An arginine on a strand of the target, a bacterial Ig-like domain-containing protein of viral origin, marks this site: aromatic rings of the binder, a 117-residue nanobody, rest against it. Structures and effects on binding alike come from computation, not experiment.

Target sequence: MAKRFATLSSPPAVRARLQAALFHSREQRLARQGSSVAVPVISSATPTGGDVDVVGTSVSGALIIVYVDGTESARARADAAGNWTTTVTGLASGTYNFTATATSYGMTSAATAAEGVVIA

Starting binder: QVQLQESGGGLVEAGGSLRLSCLGSGLIDDLNSVGWFRQAPGKEREFVASINVFSGRTNYADSVKGRFTISRDNAKNTVYLQMSSLKPEDTAVYYCAGRRFSGRRVWGQGTQVTVSS

That arginine, target Arg75, lies on the strand running through Glu72 to Ala76. The binder also engages a threonine-rich stretch of the target, Thr85 to Thr89, and the loop at Gly90 and Leu91. All changes are made in the binder.

In the model, the mutant with Ser55 to Tyr, Arg99 to Gln and Ser102 to Gly appears to compromise binding. Both serines only graze the target, whereas Arg99 hydrogen-bonds and packs with target Thr87. The mutant has no reliable pose, so blaming the lost arginine is only an inference.

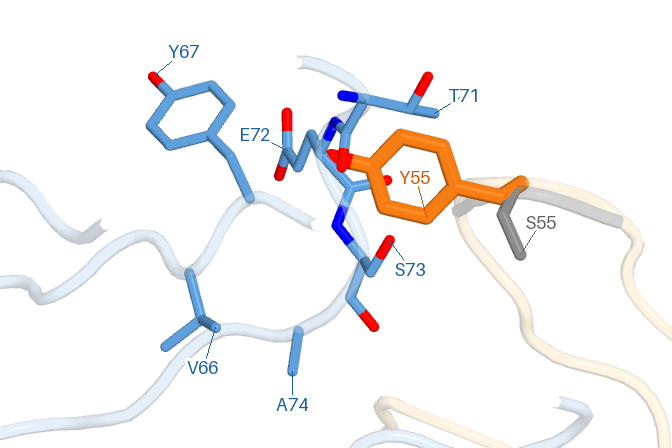
Ser55 to Tyr near target Thr71, Glu72 and Ser73, with the old side chain gray, the new one orange and target residues blue. The close-ups each come from a single predicted structure, whose polar contacts are dashed; the text follows the consensus of the predictions, so the two can differ.

For Asn32 to Arg, Ser33 to Glu and Phe54 to Tyr, the computed verdict is detrimental. Asn32 hydrogen-bonds to target Thr86 and the Arg75 backbone, Ser33 touches target Thr89, and Phe54 lies along target Glu72 to Arg75. The new contacts are uncertain, but long charged side chains may not fit where short polar ones sit.

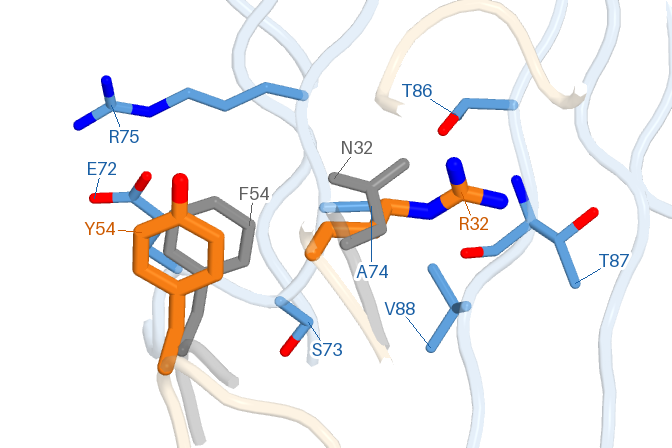
Phe54 to Tyr and Asn32 to Arg, overlaid on the earlier pose, near target Ala74, Arg75 and Thr86.

If Ile28 to Val, Asn52 to Ser and Phe101 to Trp are applied, predicted binding goes down. Ile28 makes no lasting contact, Phe101 rests on target Arg75 and Ala76, and Asn52 bridges the backbones of target Ser73 and Thr89. Serine may be too short for that bridge, though the mutant cannot be placed with confidence.

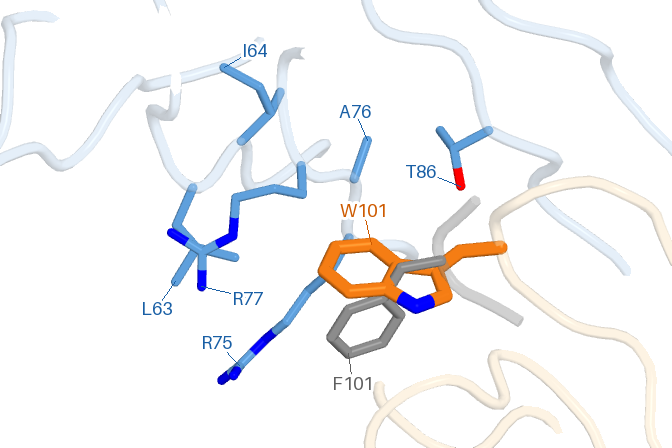
Phe101 to Trp beside target Leu63, Arg75 and Ala76.

With Asn32 to Phe, Ser33 to Trp and Phe54 to Glu, modelled binding weakens. No clear pose emerges. Bulky rings in CDR1 plausibly crowd target Thr86 and Thr89, while glutamate lacks the flat face that Phe54 lays against the strand.

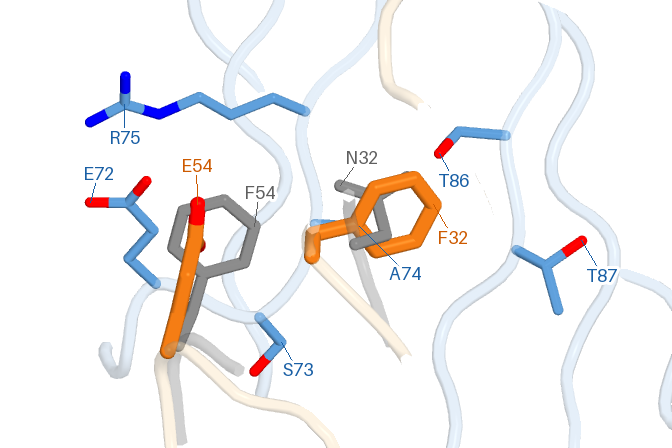
Phe54 to Glu and Asn32 to Phe, overlaid on the earlier pose, near target Glu72, Arg75 and Thr86.

Asn52 to Ser, Arg99 to Trp and Phe101 to Leu give a predicted looser binder than the best design so far. The changes remove the bridging amide, the hydrogen-bond partner of target Thr87 and a ring on target Arg75. The new geometry is unresolved, and the costs cannot be separated.

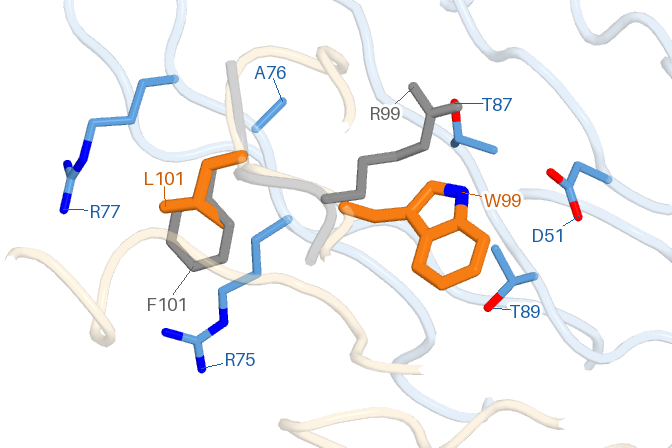
Phe101 to Leu and Arg99 to Trp near target Asp51, Arg75 and Thr87.

The binder with Ser33 to Gln, Ser55 to Tyr and Arg57 to Asn is expected to bind less avidly than the best design so far. Arg57, in CDR2, lies against target Gly90 and Leu91. Asparagine may fall short of that loop, or the larger replacements for serine may crowd the interface; no dependable pose settles it.

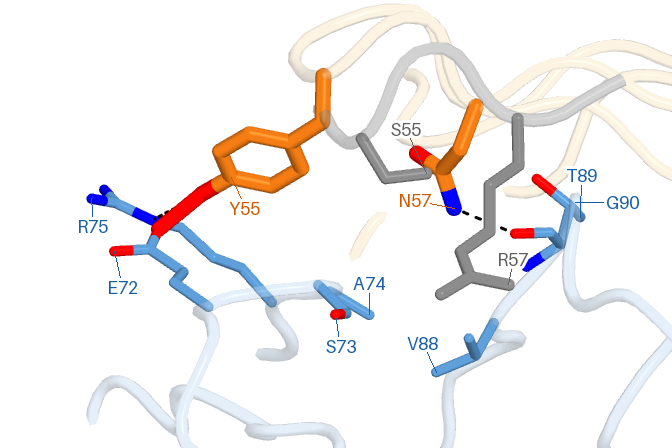
Arg57 to Asn and Ser55 to Tyr near target Ser73, Thr89 and Gly90.

Ser50 to Asn, Asn52 to Ile and Arg57 to His appear to reduce computed binding. Ser50 has no stable contact to lose, but isoleucine cannot reproduce the side-chain hydrogen bonds of Asn52, and histidine has less reach than arginine. Where this mutant sits is uncertain.

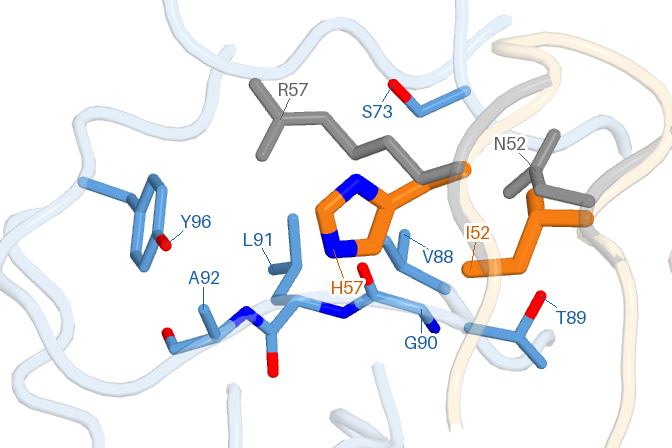
Arg57 to His and Asn52 to Ile, overlaid on the earlier pose, near target Ser73, Thr89 and Leu91.

The predicted verdict on Phe54 to Asn, Ser55 to Gly, Asn59 to Asp and Arg99 to Thr is unfavorable. Ser55 and Asn59 only skim the target, so lost packing from Phe54 and Arg99 seems the likelier cause, although the new contacts are unknown. The starting binder remains the best design so far.

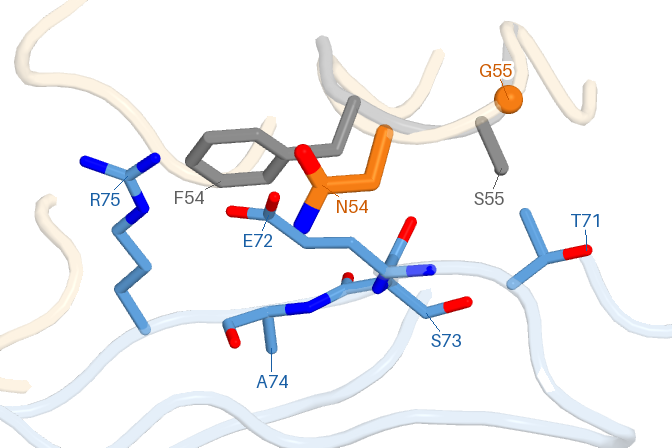
Phe54 to Asn and Ser55 to Gly, overlaid on the earlier pose, along target Thr71 to Arg75.

If Ser55 to Ala, Phe101 to Trp and Gly103 to Ser are applied, predicted binding rises sharply. In CDR3, Trp101 keeps the packing on target Arg75 and Ala76, extends to target Leu63, and hydrogen-bonds through its own backbone to target Thr86. Where glycine makes no steady contact, Ser103 packs against target Thr86 and hydrogen-bonds to its backbone and to both the backbone and side chain of target Thr87. Ala55 stays peripheral.

A broader ring and a small hydroxyl among the threonines probably share the gain. The earlier decline with Trp101 may therefore reflect its companions, especially Ser52. All three changes carry forward.

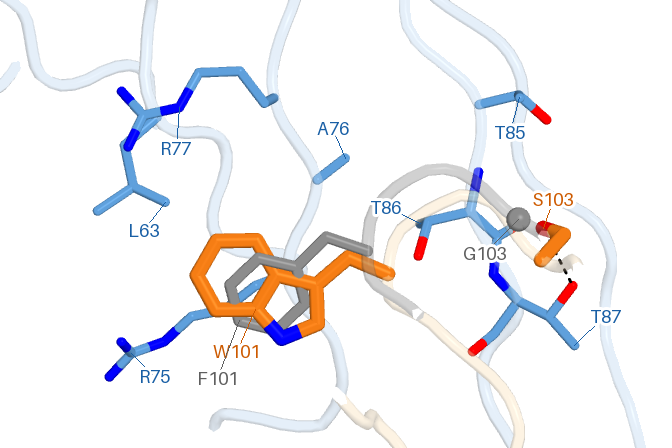
Phe101 to Trp and Gly103 to Ser near target Leu63, Arg75, Thr86 and Thr87.

When Asp30 to Tyr, Arg57 to Tyr, Arg100 to Leu and Ser102 to Asn are applied, modelled binding strengthens. Arg57 by now hydrogen-bonds to target Ser73 as well as covering Gly90 and Leu91, and tyrosine, with its ring and hydroxyl, does both jobs. The other changed positions touch little or nothing, and binder Asn52 loses its bond to the side chain of target Thr89. The contacts do not explain the gain, but all four changes are kept.

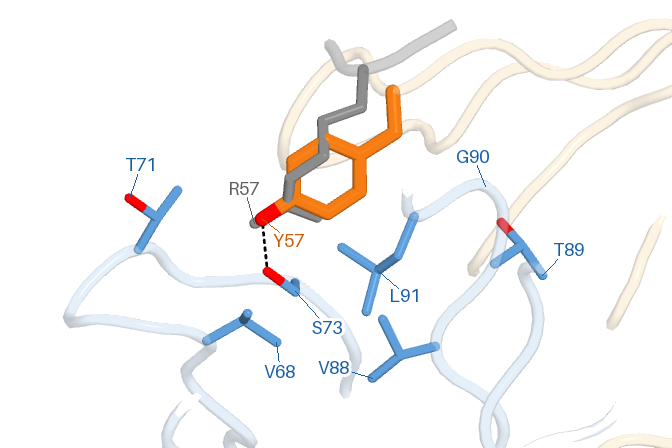
Arg57 to Tyr near target Ser73, Gly90 and Leu91.

Asp29 to Glu, Ser33 to Gly and Arg104 to Asp give a predicted tighter binder than the best design so far. Positions 29 and 104 have no steady contact before or after, and Gly33 gives up most of the packing on target Thr89. Elsewhere, binder Asn32 gains a hydrogen bond to the target Thr87 backbone, binder Asn52 settles against target Ser73, and binder Tyr57 moves its hydrogen bond from that serine to the target Val68 backbone. Glycine may let the loops seat more closely, though its effect is not isolated. These changes also carry forward.

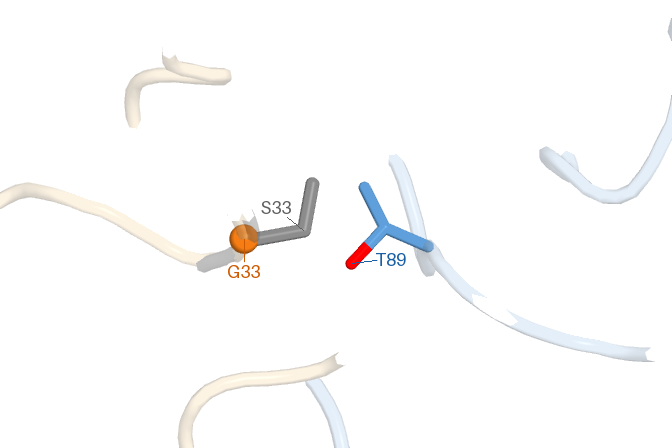
Ser33 to Gly beside target Thr89, with the old binder overlaid on the new pose.

The binder with Asn32 to Asp, Arg99 to Gln, Leu100 to Asp and Ser103 to Pro is expected to bind far less avidly. It has no trustworthy pose, but chemistry suggests several causes. Aspartate lacks the hydrogen-bond donor of Asn32, glutamine cannot keep the salt bridge Arg99 now makes with target Asp51, and proline offers the threonines neither a hydroxyl nor a backbone NH.

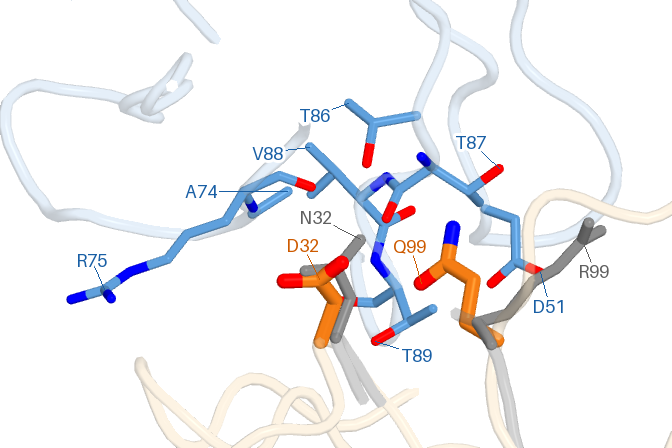
Arg99 to Gln and Asn32 to Asp, overlaid on the earlier pose, near target Asp51, Arg75 and Thr87.

In the model, Tyr30 to Phe, Asn52 to Asp and Leu100 to Val appear to compromise binding severely. Tyr30 and Leu100 hardly engage the target, so suspicion falls on position 52, although the mutant's placement is unclear. Aspartate matches asparagine in size but cannot donate a side-chain hydrogen bond to a backbone carbonyl.

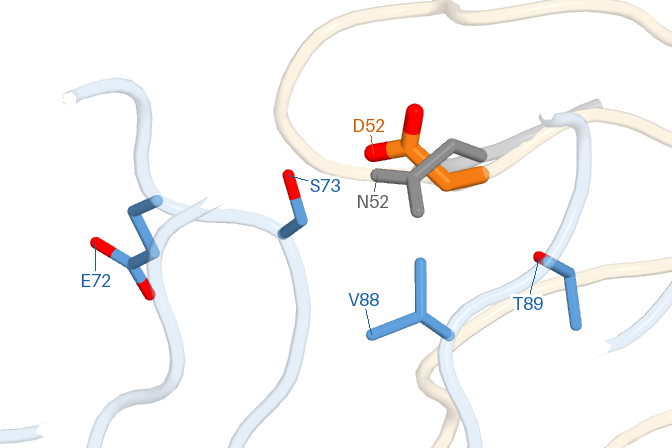
Asn52 to Asp near target Glu72, Ser73 and Thr89.

For Gly33 to Asn, Asn52 to Ser and Tyr57 to His, the computed verdict is strongly detrimental. Asn33 gains a hydrogen bond to target Thr89, but Ser52 holds no steady contact, and His57 leaves target Val68, Gly90 and Leu91 for Thr71. Binder Asn32, Thr58 and Asn59 also lose contacts with target Thr87, Gly90 and Ala92, respectively. Much of CDR2 seems to come loose.

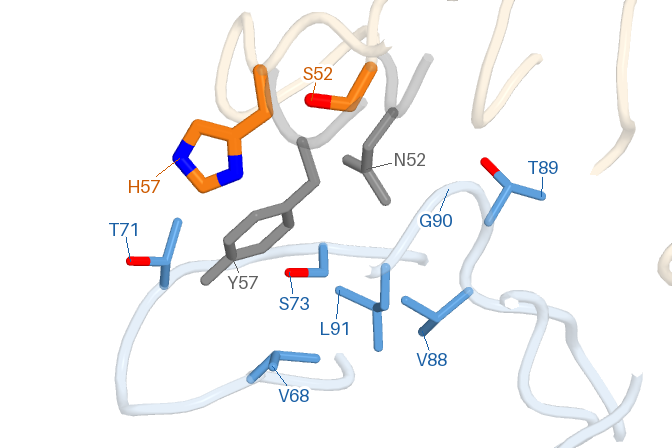
Tyr57 to His and Asn52 to Ser near target Val68, Thr71, Ser73 and Gly90.

If Asn52 to Val, Phe54 to Glu, Thr58 to Trp and Asn59 to Trp are applied, predicted binding falls steeply. Thr58 pairs backbone to backbone with target Gly90, and Asn59 lies along target Gly90 to Ala92. No firm pose results; the tryptophans may crowd this loop, on top of the loss of the bridging amide and the Phe54 ring.

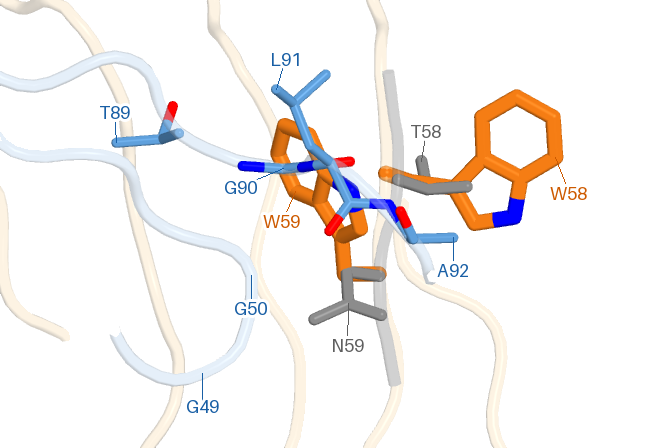
Asn59 to Trp and Thr58 to Trp, overlaid on the earlier pose, near target Gly90, Leu91 and Ala92.

With Asn32 to Ser, Asn52 to Gln, Ala55 to Lys and Thr58 to Tyr, modelled binding weakens greatly. Both asparagines hydrogen-bond to target backbone, which demands precise reach. Serine may be too short and glutamine too long, though the new contacts cannot be read and the other changes may contribute.

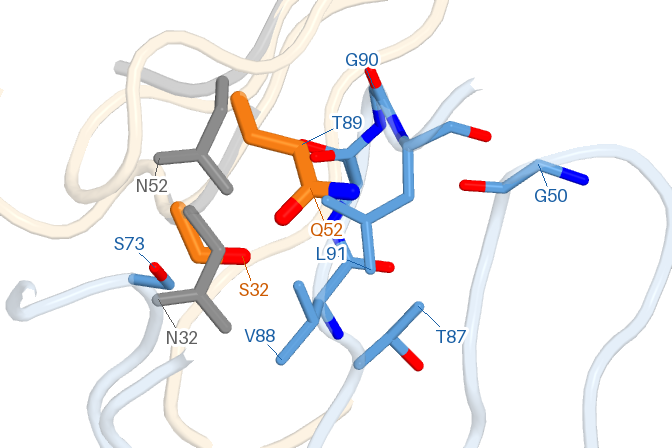
Asn32 to Ser and Asn52 to Gln, overlaid on the earlier pose, near target Ser73, Thr87 and Thr89.

Tyr30 to Gln, Gly33 to Asn and Ile51 to Met give a predicted much looser binder than the best design so far. Position 30 stays out of contact, and position 51 loses a faint touch on target Thr89. Asn33 packs and hydrogen-bonds with that threonine, and binder Ala55 and Arg99 gain contacts too. However, binder Asn32 loses the target Thr87 backbone and binder Tyr57 loses target Val68, as in the other Asn33 mutant. A side chain here may prop its neighbors away from the target.

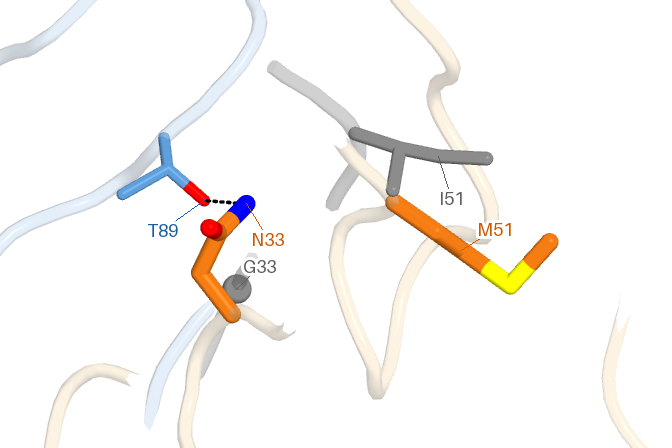
Gly33 to Asn and Ile51 to Met beside target Thr89.

The binder with Gly33 to Ser, Asn52 to Tyr, Ser103 to Gly and Arg105 to Phe is expected to bind far less avidly. It gives up the Asn52 amide, the Ser103 hydroxyl and the charge that pairs Arg105 with target Asp51. Its pose is uncertain, and any of these losses could matter.

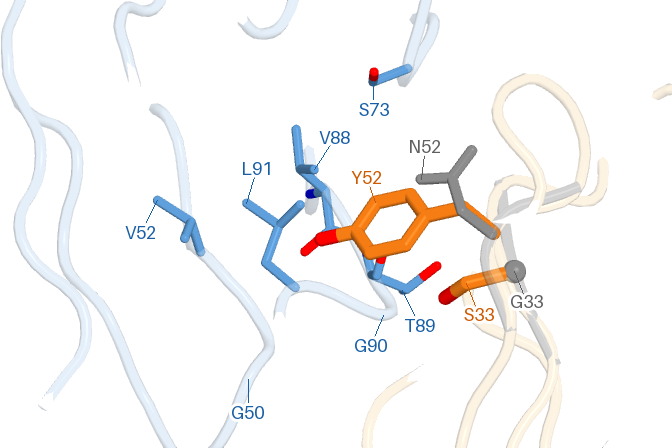
Asn52 to Tyr and Gly33 to Ser, overlaid on the earlier pose, near target Ser73, Thr89 and Gly90.

Asn52 to Arg, Phe54 to Arg and Trp101 to Gly appear to cut computed binding drastically. The bridging amide and the rings on target Arg75 are gone, and no convincing pose remains. Added positive charge near that arginine may deepen the loss.

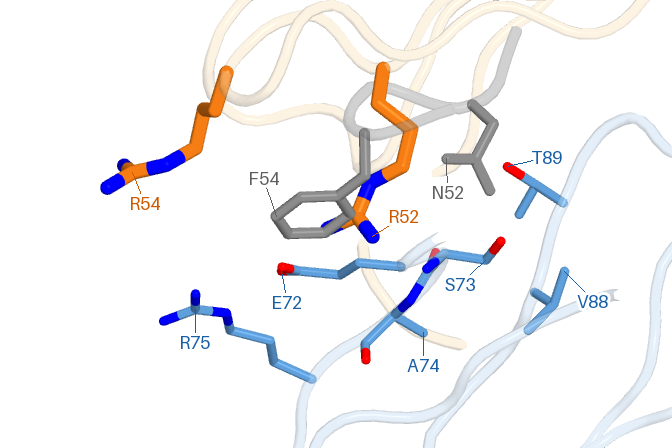
Asn52 to Arg and Phe54 to Arg near target Ser73, Arg75 and Thr89.

The best design overall carries Glu29, Tyr30, Gly33, Ala55, Tyr57, Leu100, Trp101, Asn102, Ser103 and Asp104. It is predicted to bind far better than the start, with a confidently modelled interface.

Final binder: QVQLQESGGGLVEAGGSLRLSCLGSGLIEYLNGVGWFRQAPGKEREFVASINVFAGYTNYADSVKGRFTISRDNAKNTVYLQMSSLKPEDTAVYYCAGRLWNSDRVWGQGTQVTVSS

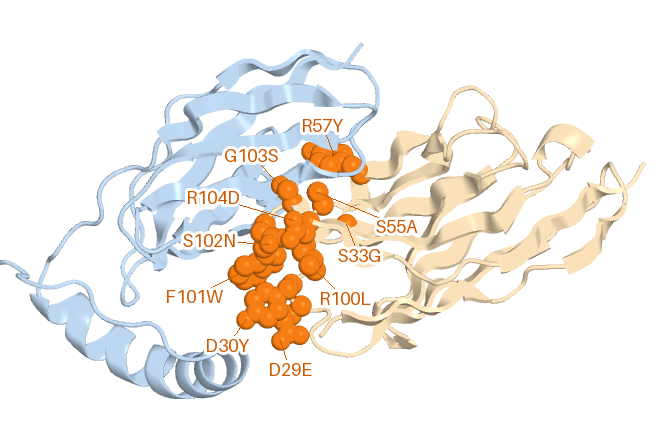
The final complex, with the target pale blue, the binder pale orange and side chains that differ from the start as orange spheres.

The predictions favor short, neutral hydrogen-bonding side chains that reach the target's backbone. Binder Asn32 links target Arg75 with Thr86 and Thr87, binder Asn52 links target Ser73 with Thr89, and binder Ser103 engages target Thr86 and Thr87. Around these, they favor aromatic rings: Phe54 along target Glu72 to Arg75, Trp101 on target Leu63, Arg75 and Ala76, and Tyr57 on target Val68, Gly90 and Leu91. Binder Ser50, Thr58 and Asn59 hold the target's Gly90 loop, binder Arg99 and Arg105 supply positive charge for target Asp51, and glycine at binder position 33 seems to leave room for a close fit.

The predictions disfavor replacing Asn32 or Asn52, even with close relatives, as well as adding bulk at position 33, stripping the rings, or removing the arginines facing target Asp51. Every mutant combines several changes, so these preferences for single positions remain inferences.